# Side-chain changes in a nanobody against a Prevotellaceae acyl carrier protein

A lone aspartate, set in a loop, is the only acidic residue in a largely helical site on the target, an acyl carrier protein from Prevotellaceae. The binder is a nanobody, and both chains are numbered sequentially, not by an antibody scheme. The structures and binding effects described here may be plausible, but all are computed, not measured.

Target sequence: MERKELTEKVKECIKSSLSDVKAVDELNDDTPLIAEDGETGLFDNSLCVLEVTSGLVTEFEVDPAIFKKESFKNVATLVDTIEEALGKK

Starting nanobody: EVQLVESGGGLVQAGGSLGLSCSASGLIVSIAISGWYRQAPGKQREFVARIFINGRTGYADTVKGRFTISRDNAKNTVYLQMNSLKPEDTAVYYCSSFDPDLDTYWGQGTLVTVSS

The two are predicted to dock like this:
């Protein structure tokens, strides 16, 4: 899967997973997800994190254990984490 | 401090049933993604079953229809009911939970041996 296509699928999964939780504006590669201040990122509470992780696990058939705090810095780092997992098969 | 403790493993004849339990402390299973994995001798650990916070479940194709994952929030415990067991199900079974702090925890494993 091309990285550009993977990025769009990840963005759609984020939007879908949060559709009943909060409004999600247009996502860019540098959109912050979990910020150290806990307020400026899109995932500003545990429910957001768990809902999106659940959606990603389901969509990409990956193990939740692949996700670390660094994975959720922004959209690009989240895509990096998933791309690496898919490359390892 | 988080601990996951599996129990219920043992020796069972093919066609039989066995129930596994995973008791959690320091982690709340109702707000975690919990699952069961297994590792047979000489093989890589493989996914068996998962339960999400909303109660939705997923299974590996090899166990679908025979195994059931469930959760008791009051007891903070995750279960794996294994029916119609086959020798190929012989493995060490591990409980796993992924919590909101992005940490994954594993139990010590419980051995299930299925004899023909």
């Amino acid at each position: 899967m091309e990285r550009k296509e993977l990025t769009e699928k990840v963005k759609e999964c984020i939007k879908s997973s949060l559709s009943d939780v909060k409004a999600v504006d247009e996502l860019n590669d540098d959109t912050p997800l979990i910020a150290e201040d806990g307020e400026t990122g899109l995932f500003d509470n545990s429910l957001c994190v768990l809902e999106v992780t659940s959606g990603l696990v389901t969509e990409f058939e990956v193990d939740p254990a692949i996700f670390k705090k660094e994975s959720f810095k922004n959209v690009a780092t989240l895509v990096d984490t998933i791309e690496e997992a898919l490359g390892k098969k | 401090e988080v601990q996951l403790v599996e129990s219920g493993g043992g020796l069972v004849q093919a066609g039989g049933s066995l129930g596994l339990s995973c008791s959690a402390s320091g982690l709340i299973v109702s707000i975690a993604i919990s699952g069961w994995y297994r590792q047979a001798p000489g093989k890589q650990r493989e996914f068996v079953a998962r339960i999400f916070i909303n109660g939705r479940t997923g299974y590996a194709d090899t166990v679908k229809g025979r195994f059931t994952i469930s959760r008791d929030n009051a007891k903070n415990t995750v279960y794996l009911q294994m029916n119609s067991l086959k020798p190929e199900d012989t493995a060490v079974y591990y409980c796993s939970s992924f919590d909101p702090d992005l940490d994954t925890y594993w139990g010590q494993g419980t051995l299930v041996t299925v004899s023909s």

The nanobody meets the target through its three binding loops, CDR1 to CDR3, and framework Tyr37. Each trial changes the baseline, meaning the best design so far, and is compared with it.

## Trial 1: I28L

Ile28, in CDR1, has no stable contact with the target. With I28L, predicted affinity is essentially unchanged, and isoleucine stays. Leucine also makes no stable contact, although binder Arg50 gains a salt bridge to target Asp63 and binder Phe98 loses target Leu50.

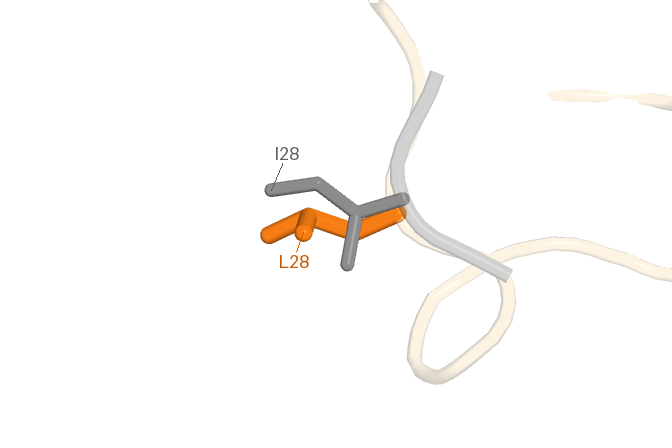
I28L, with no target residue near enough to draw; close-ups show old side chains in gray, new ones in orange and target residues in blue. Throughout, dashed lines are the polar contacts of just the one model drawn; only those that persist from model to model count as bonds in the text.

## Trial 2: I31V/I53V

Ile31 in CDR1 grazes target Leu50, while Ile53 in CDR2 rests against it. The double change outperforms the baseline in silico and is carried forward. Both valines preserve these contacts with one carbon fewer. The contacts do not explain the gain, and neither change can be credited alone.

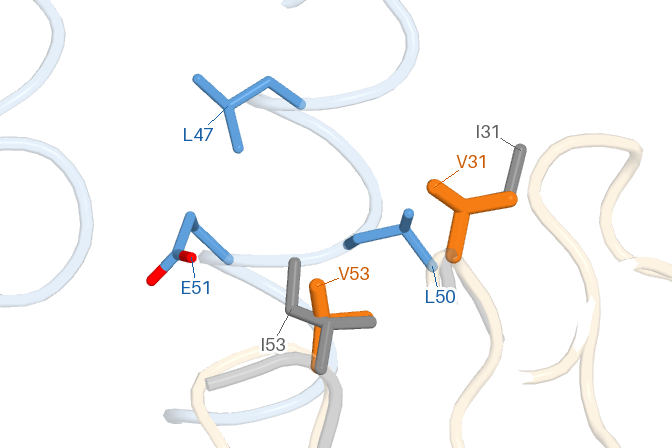
I31V/I53V beside target Leu47, Leu50 and Glu51.

## Trial 3: F52L

The ring of Phe52, in CDR2, lies against target Ser54 and Val57. F52L is strongly disfavored by the calculation. Leucine retains only Ser54, and binder Tyr37, Arg50 and Phe98 each lose a packing contact. A branched chain probably cannot cover this helix face as a flat ring does.

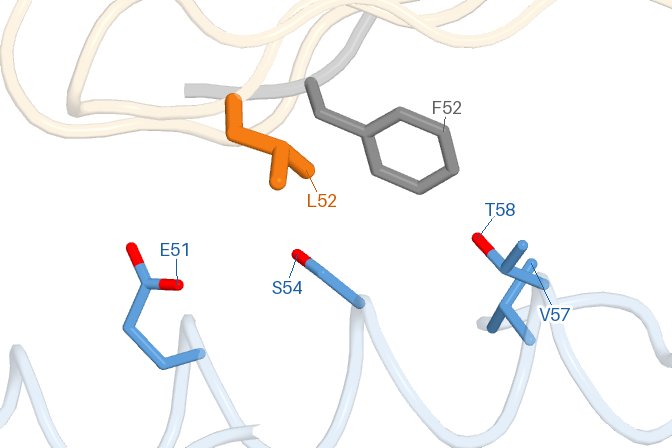
F52L with target Ser54, Val57 and Thr58.

## Trial 4: F52Q

F52Q replaces the same ring, and its packing on target Ser54 and Val57, with a polar amide. Predicted affinity decreases sharply. Glutamine keeps Ser54 and hydrogen-bonds to target Thr58, but loses Val57, while binder Phe98 leaves target Phe67. The new bond apparently cannot replace nonpolar coverage.

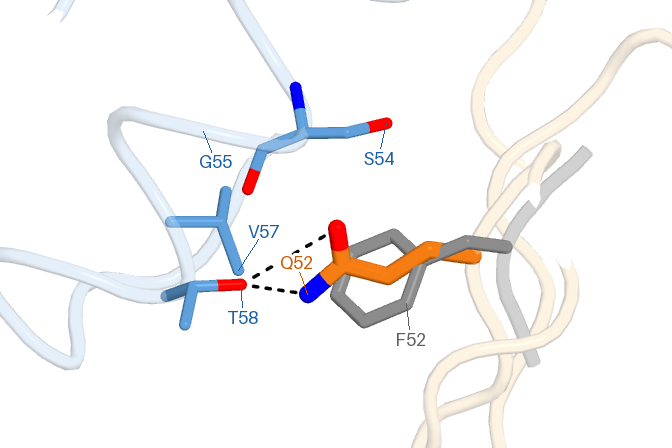
F52Q with target Ser54, Val57 and Thr58.

## Trial 5: F52A

F52A leaves only a methyl group where Phe52 meets target Ser54 and Val57. The variant is far inferior by the score and cannot be placed reliably on the target. All three substitutions point to a need for the ring's broad surface, and Phe52 remains.

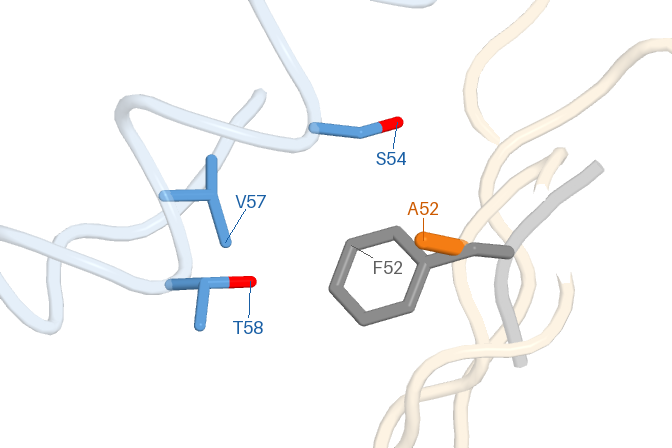
F52A near target Ser54, Val57 and Thr58.

## Trial 6: I33L

Ile33, in CDR1, sits against target Thr53 and Ser54. Its isomer leucine underperforms markedly in silico and is dropped. It touches target Pro64 instead, while binder Arg50 loses Pro64, Phe52 loses target Val57 and Leu102 loses target Lys68. Moving the branch point seems to disturb a close fit.

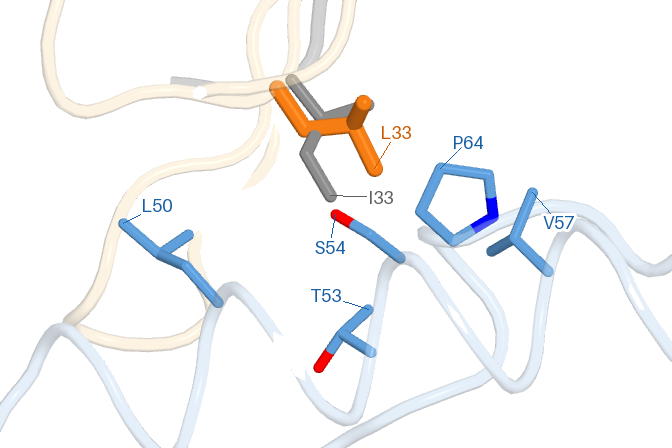
I33L among target Thr53, Ser54, Val57 and Pro64.

## Trial 7: R50Q/P100H

Arg50 in CDR2 lies along target Val57 and Pro64, and Pro100 in CDR3 meets target Ser46 and Leu50. The calculation heavily disfavors the pair, and neither change is kept. No dependable binding mode emerges, so the shorter glutamine, the bulkier histidine or both could be responsible.

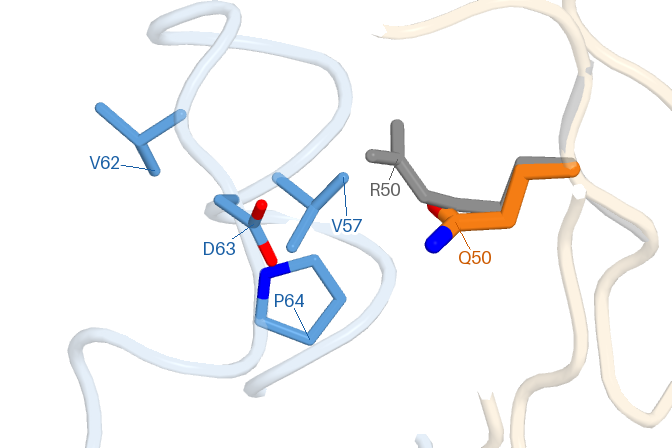
R50Q, with the variant laid onto the earlier design's pose, near target Val57, Asp63 and Pro64.

## Trial 8: V53W

Binder Val53 touches only target Leu50. V53W is about level with the baseline by the score, so valine stays. The indole extends over target Glu51 and Ser54 as well, but binder Arg50 loses target Pro64. This position appears to have room for bulk without profiting from it.

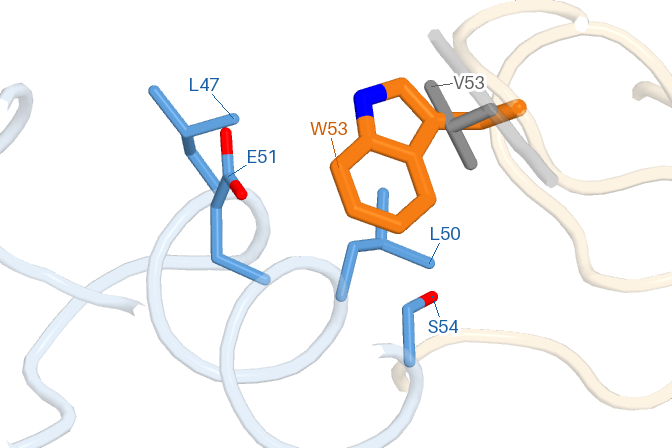
V53W beside target Leu50, Glu51 and Ser54.

## Trial 9: F98Y

Phe98, in CDR3, nestles among target Thr53, Pro64 and Phe67. F98Y leaves predicted affinity about the same and is not adopted. Tyrosine adds target Leu50 and Ala65 and trades packing on Phe67 for a hydrogen bond to its backbone. Binder Ile33, Pro100 and Leu102 each lose a contact, perhaps offsetting these gains.

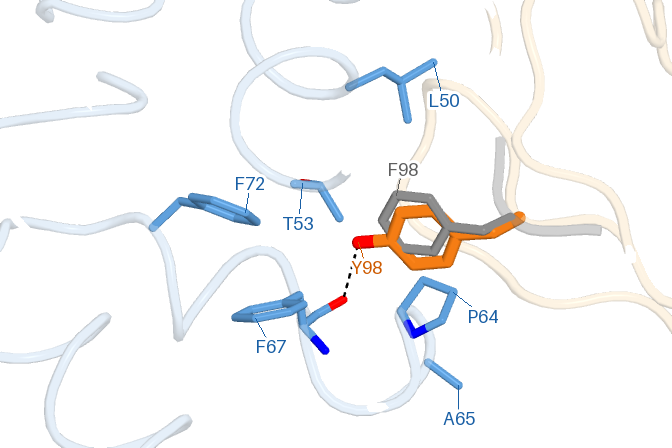
F98Y among target Leu50, Thr53, Pro64, Ala65 and Phe67.

## Trial 10: T104I

Thr104, in CDR3, abuts target Ala65. T104I brings a large decrease in predicted affinity and is discarded. Isoleucine still touches Ala65, but binder Phe98 parts from target Phe67. Added bulk or the missing hydroxyl may unsettle the loop, though the contacts say little about so large an effect.

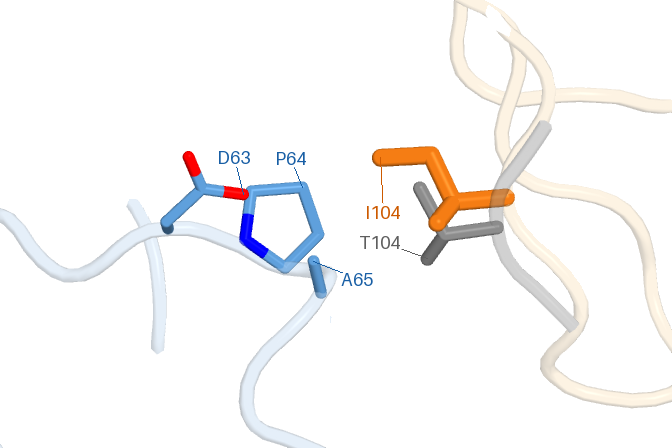
T104I with target Asp63, Pro64 and Ala65.

## Trial 11: R50G

R50G removes the binder side chain that spans target Val57 and Pro64. The design underperforms severely in silico, and its position on the target is uncertain. Glycine probably leaves this nonpolar patch uncovered and may also loosen the nanobody's backbone.

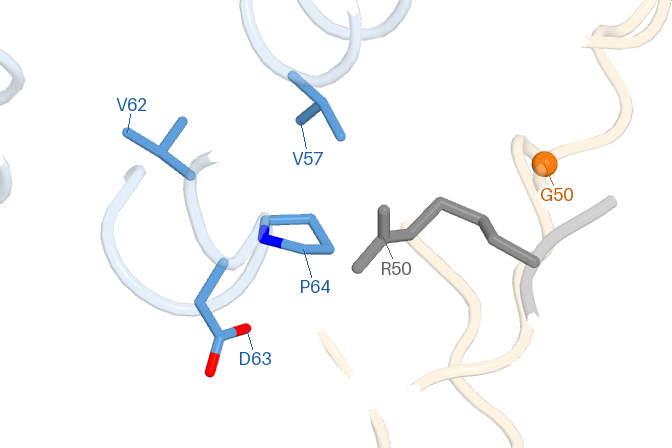
R50G near target Val57, Val62, Asp63 and Pro64.

## Trial 12: R50K

R50K keeps a long, positive side chain where binder Arg50 meets target Val57 and Pro64. By the score it is greatly inferior, so arginine stays. The complex again has no reliable arrangement. Charge alone seems insufficient, and arginine's reach and flat guanidinium group may be what suit this surface.

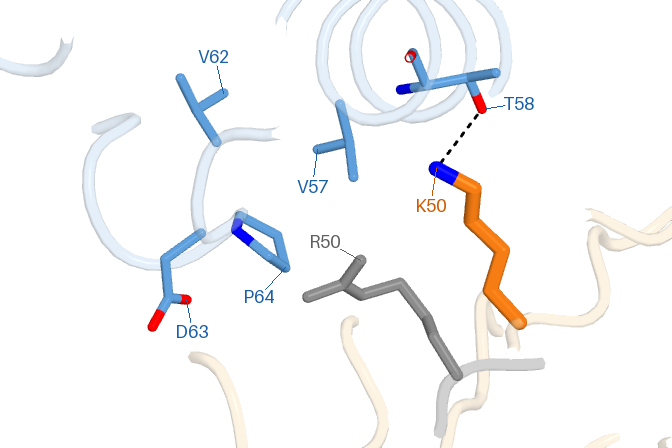
R50K near target Val57, Asp63 and Pro64.

## Trial 13: F98Y/L102E

In CDR3, Phe98 contacts target Thr53, Pro64 and Phe67, and Leu102 contacts target Lys68, Lys69 and Phe72. Predicted affinity decreases steeply for the pair, which is set aside. Tyrosine touches target Leu50, Thr53 and Pro64, while glutamate leaves both lysines and lies against target Val49 and Phe72. Since F98Y alone is neutral, glutamate is the likely cause, plausibly because its charge meets nonpolar side chains.

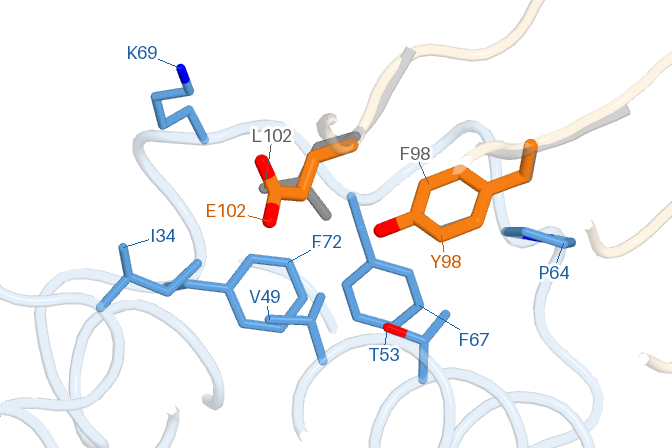
F98Y/L102E with target Val49, Thr53, Pro64, Phe67 and Phe72.

## Trial 14: P100A

Binder Pro100 rests on target Ser46 and Leu50. With P100A, predicted affinity increases, and the variant becomes the baseline. Alanine keeps both contacts, so these offer no explanation. Removing proline's backbone constraint may let CDR3 settle more comfortably.

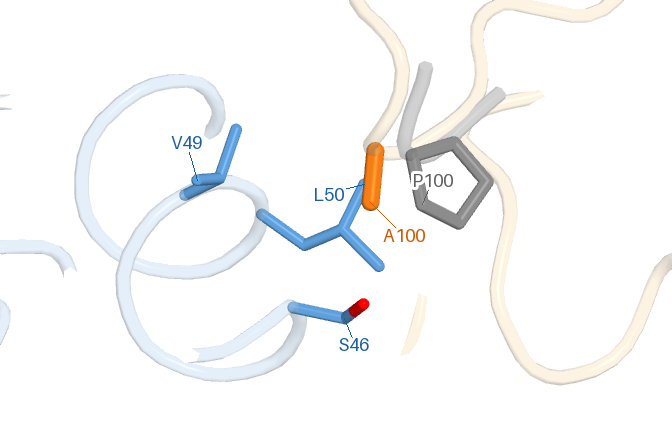
P100A beside target Ser46, Val49 and Leu50.

## Trial 15: R56A/F98W

Arg56 in CDR2 makes no persistent contact, whereas Phe98 touches target Thr53, Pro64 and Phe67. The calculation shows no clear preference, and the baseline stands. Alanine stays out of contact. Tryptophan exchanges Phe67 for target Leu50 and hydrogen-bonds to the Pro64 backbone, while binder Ile33 loses target Ser54. A larger ring seems tolerated, though the two changes could mask each other.

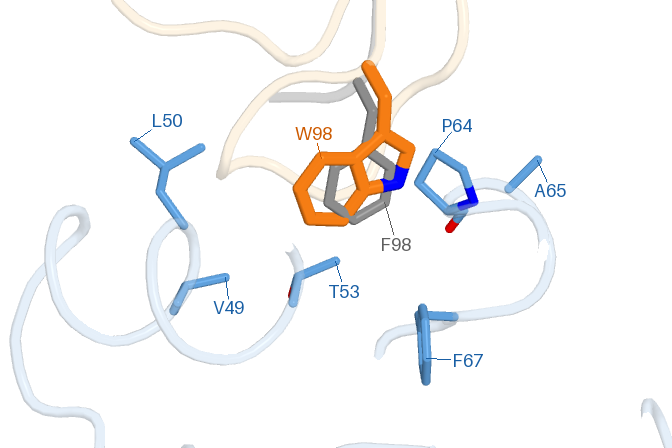
F98W among target Leu50, Thr53, Pro64 and Phe67.

## Trial 16: L102A

Binder Leu102 lies against target Lys68, Lys69 and Phe72. L102A is favored by the calculation and joins the baseline. Alanine retains Lys68 and Phe72, and binder Phe98 now also reaches target Val49 and Leu50. A small, uncharged residue may let the ring seat more fully, without the penalty inferred for glutamate.

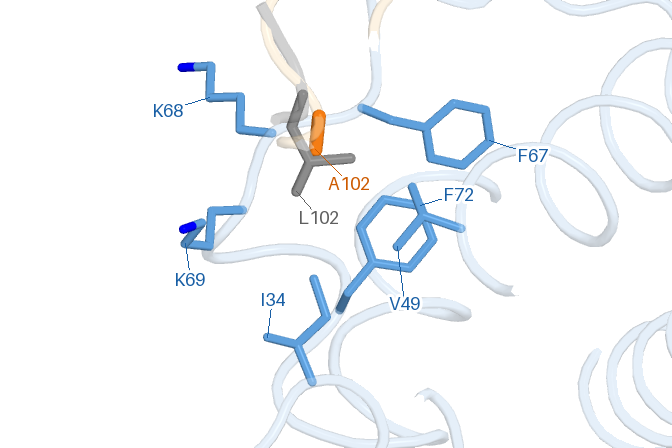
L102A with target Val49, Lys68, Lys69 and Phe72.

## Trial 17: A32M

Ala32, in CDR1, only brushes target Leu50. A32M performs much like the baseline in silico and is not retained. Methionine's contact is equally marginal, and binder Phe98 loses Leu50, so the extra length apparently finds nothing useful to fill.

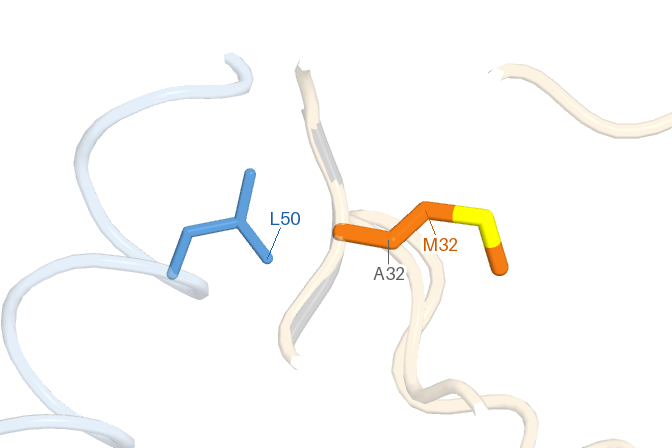
A32M near target Leu50.

## Trial 18: R50V

R50V puts a short, nonpolar branch where binder Arg50 covers target Val57 and Pro64. It is strongly disfavored by the calculation, and arginine remains. Valine reaches only Pro64, and the interface rearranges. Binder Ile33, Phe98 and Ala102 lose contacts, while new ones form with target Ala65, Phe72 and the Lys69 backbone. Hydrophobicity without arginine's length and shape seems inadequate.

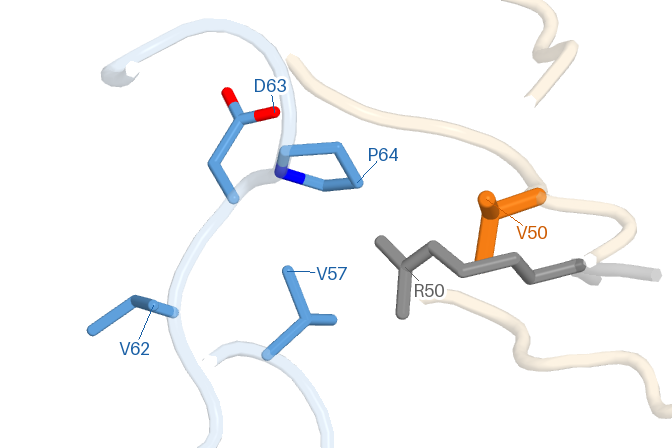
R50V near target Val57, Asp63 and Pro64.

## The resulting design

The best design carries I31V/I53V/P100A/L102A. It is far superior to the start by the score, and its interface is predicted with confidence.

Final nanobody: EVQLVESGGGLVQAGGSLGLSCSASGLIVSVAISGWYRQAPGKQREFVARIFVNGRTGYADTVKGRFTISRDNAKNTVYLQMNSLKPEDTAVYYCSSFDADADTYWGQGTLVTVSS

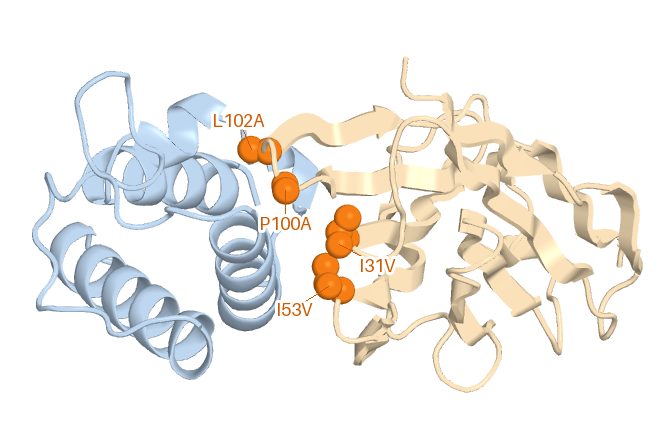
The final complex, with the target in pale blue, the binder in pale orange and side chains that differ from the start as orange spheres.

## What the target asks of a binder

The predictions favor a closely fitted core: isoleucine at binder position 33 against target Thr53 and Ser54, arginine at 50 across Val57 and Pro64, and phenylalanine at 52 over Ser54 and Val57. An aromatic ring at binder position 98 covers target Val49, Leu50, Thr53, Pro64 and Phe67, with no evident advantage in exceeding phenylalanine. Binder Tyr37 and Arg56 add hydrogen bonds to target Asp63 and Thr58 in the final model, although neither is tested alone.

Around this core, the calculations prefer small residues: alanine at binder positions 100 and 102, threonine at 104 and, as a pair, valines at 31 and 53. They argue against shortening Arg50, giving up the ring of Phe52, placing an acid at 102, and even the modest changes I33L and T104I. Extra bulk at 32 or 53 brings no predicted benefit, so on this target fit appears to matter more than size.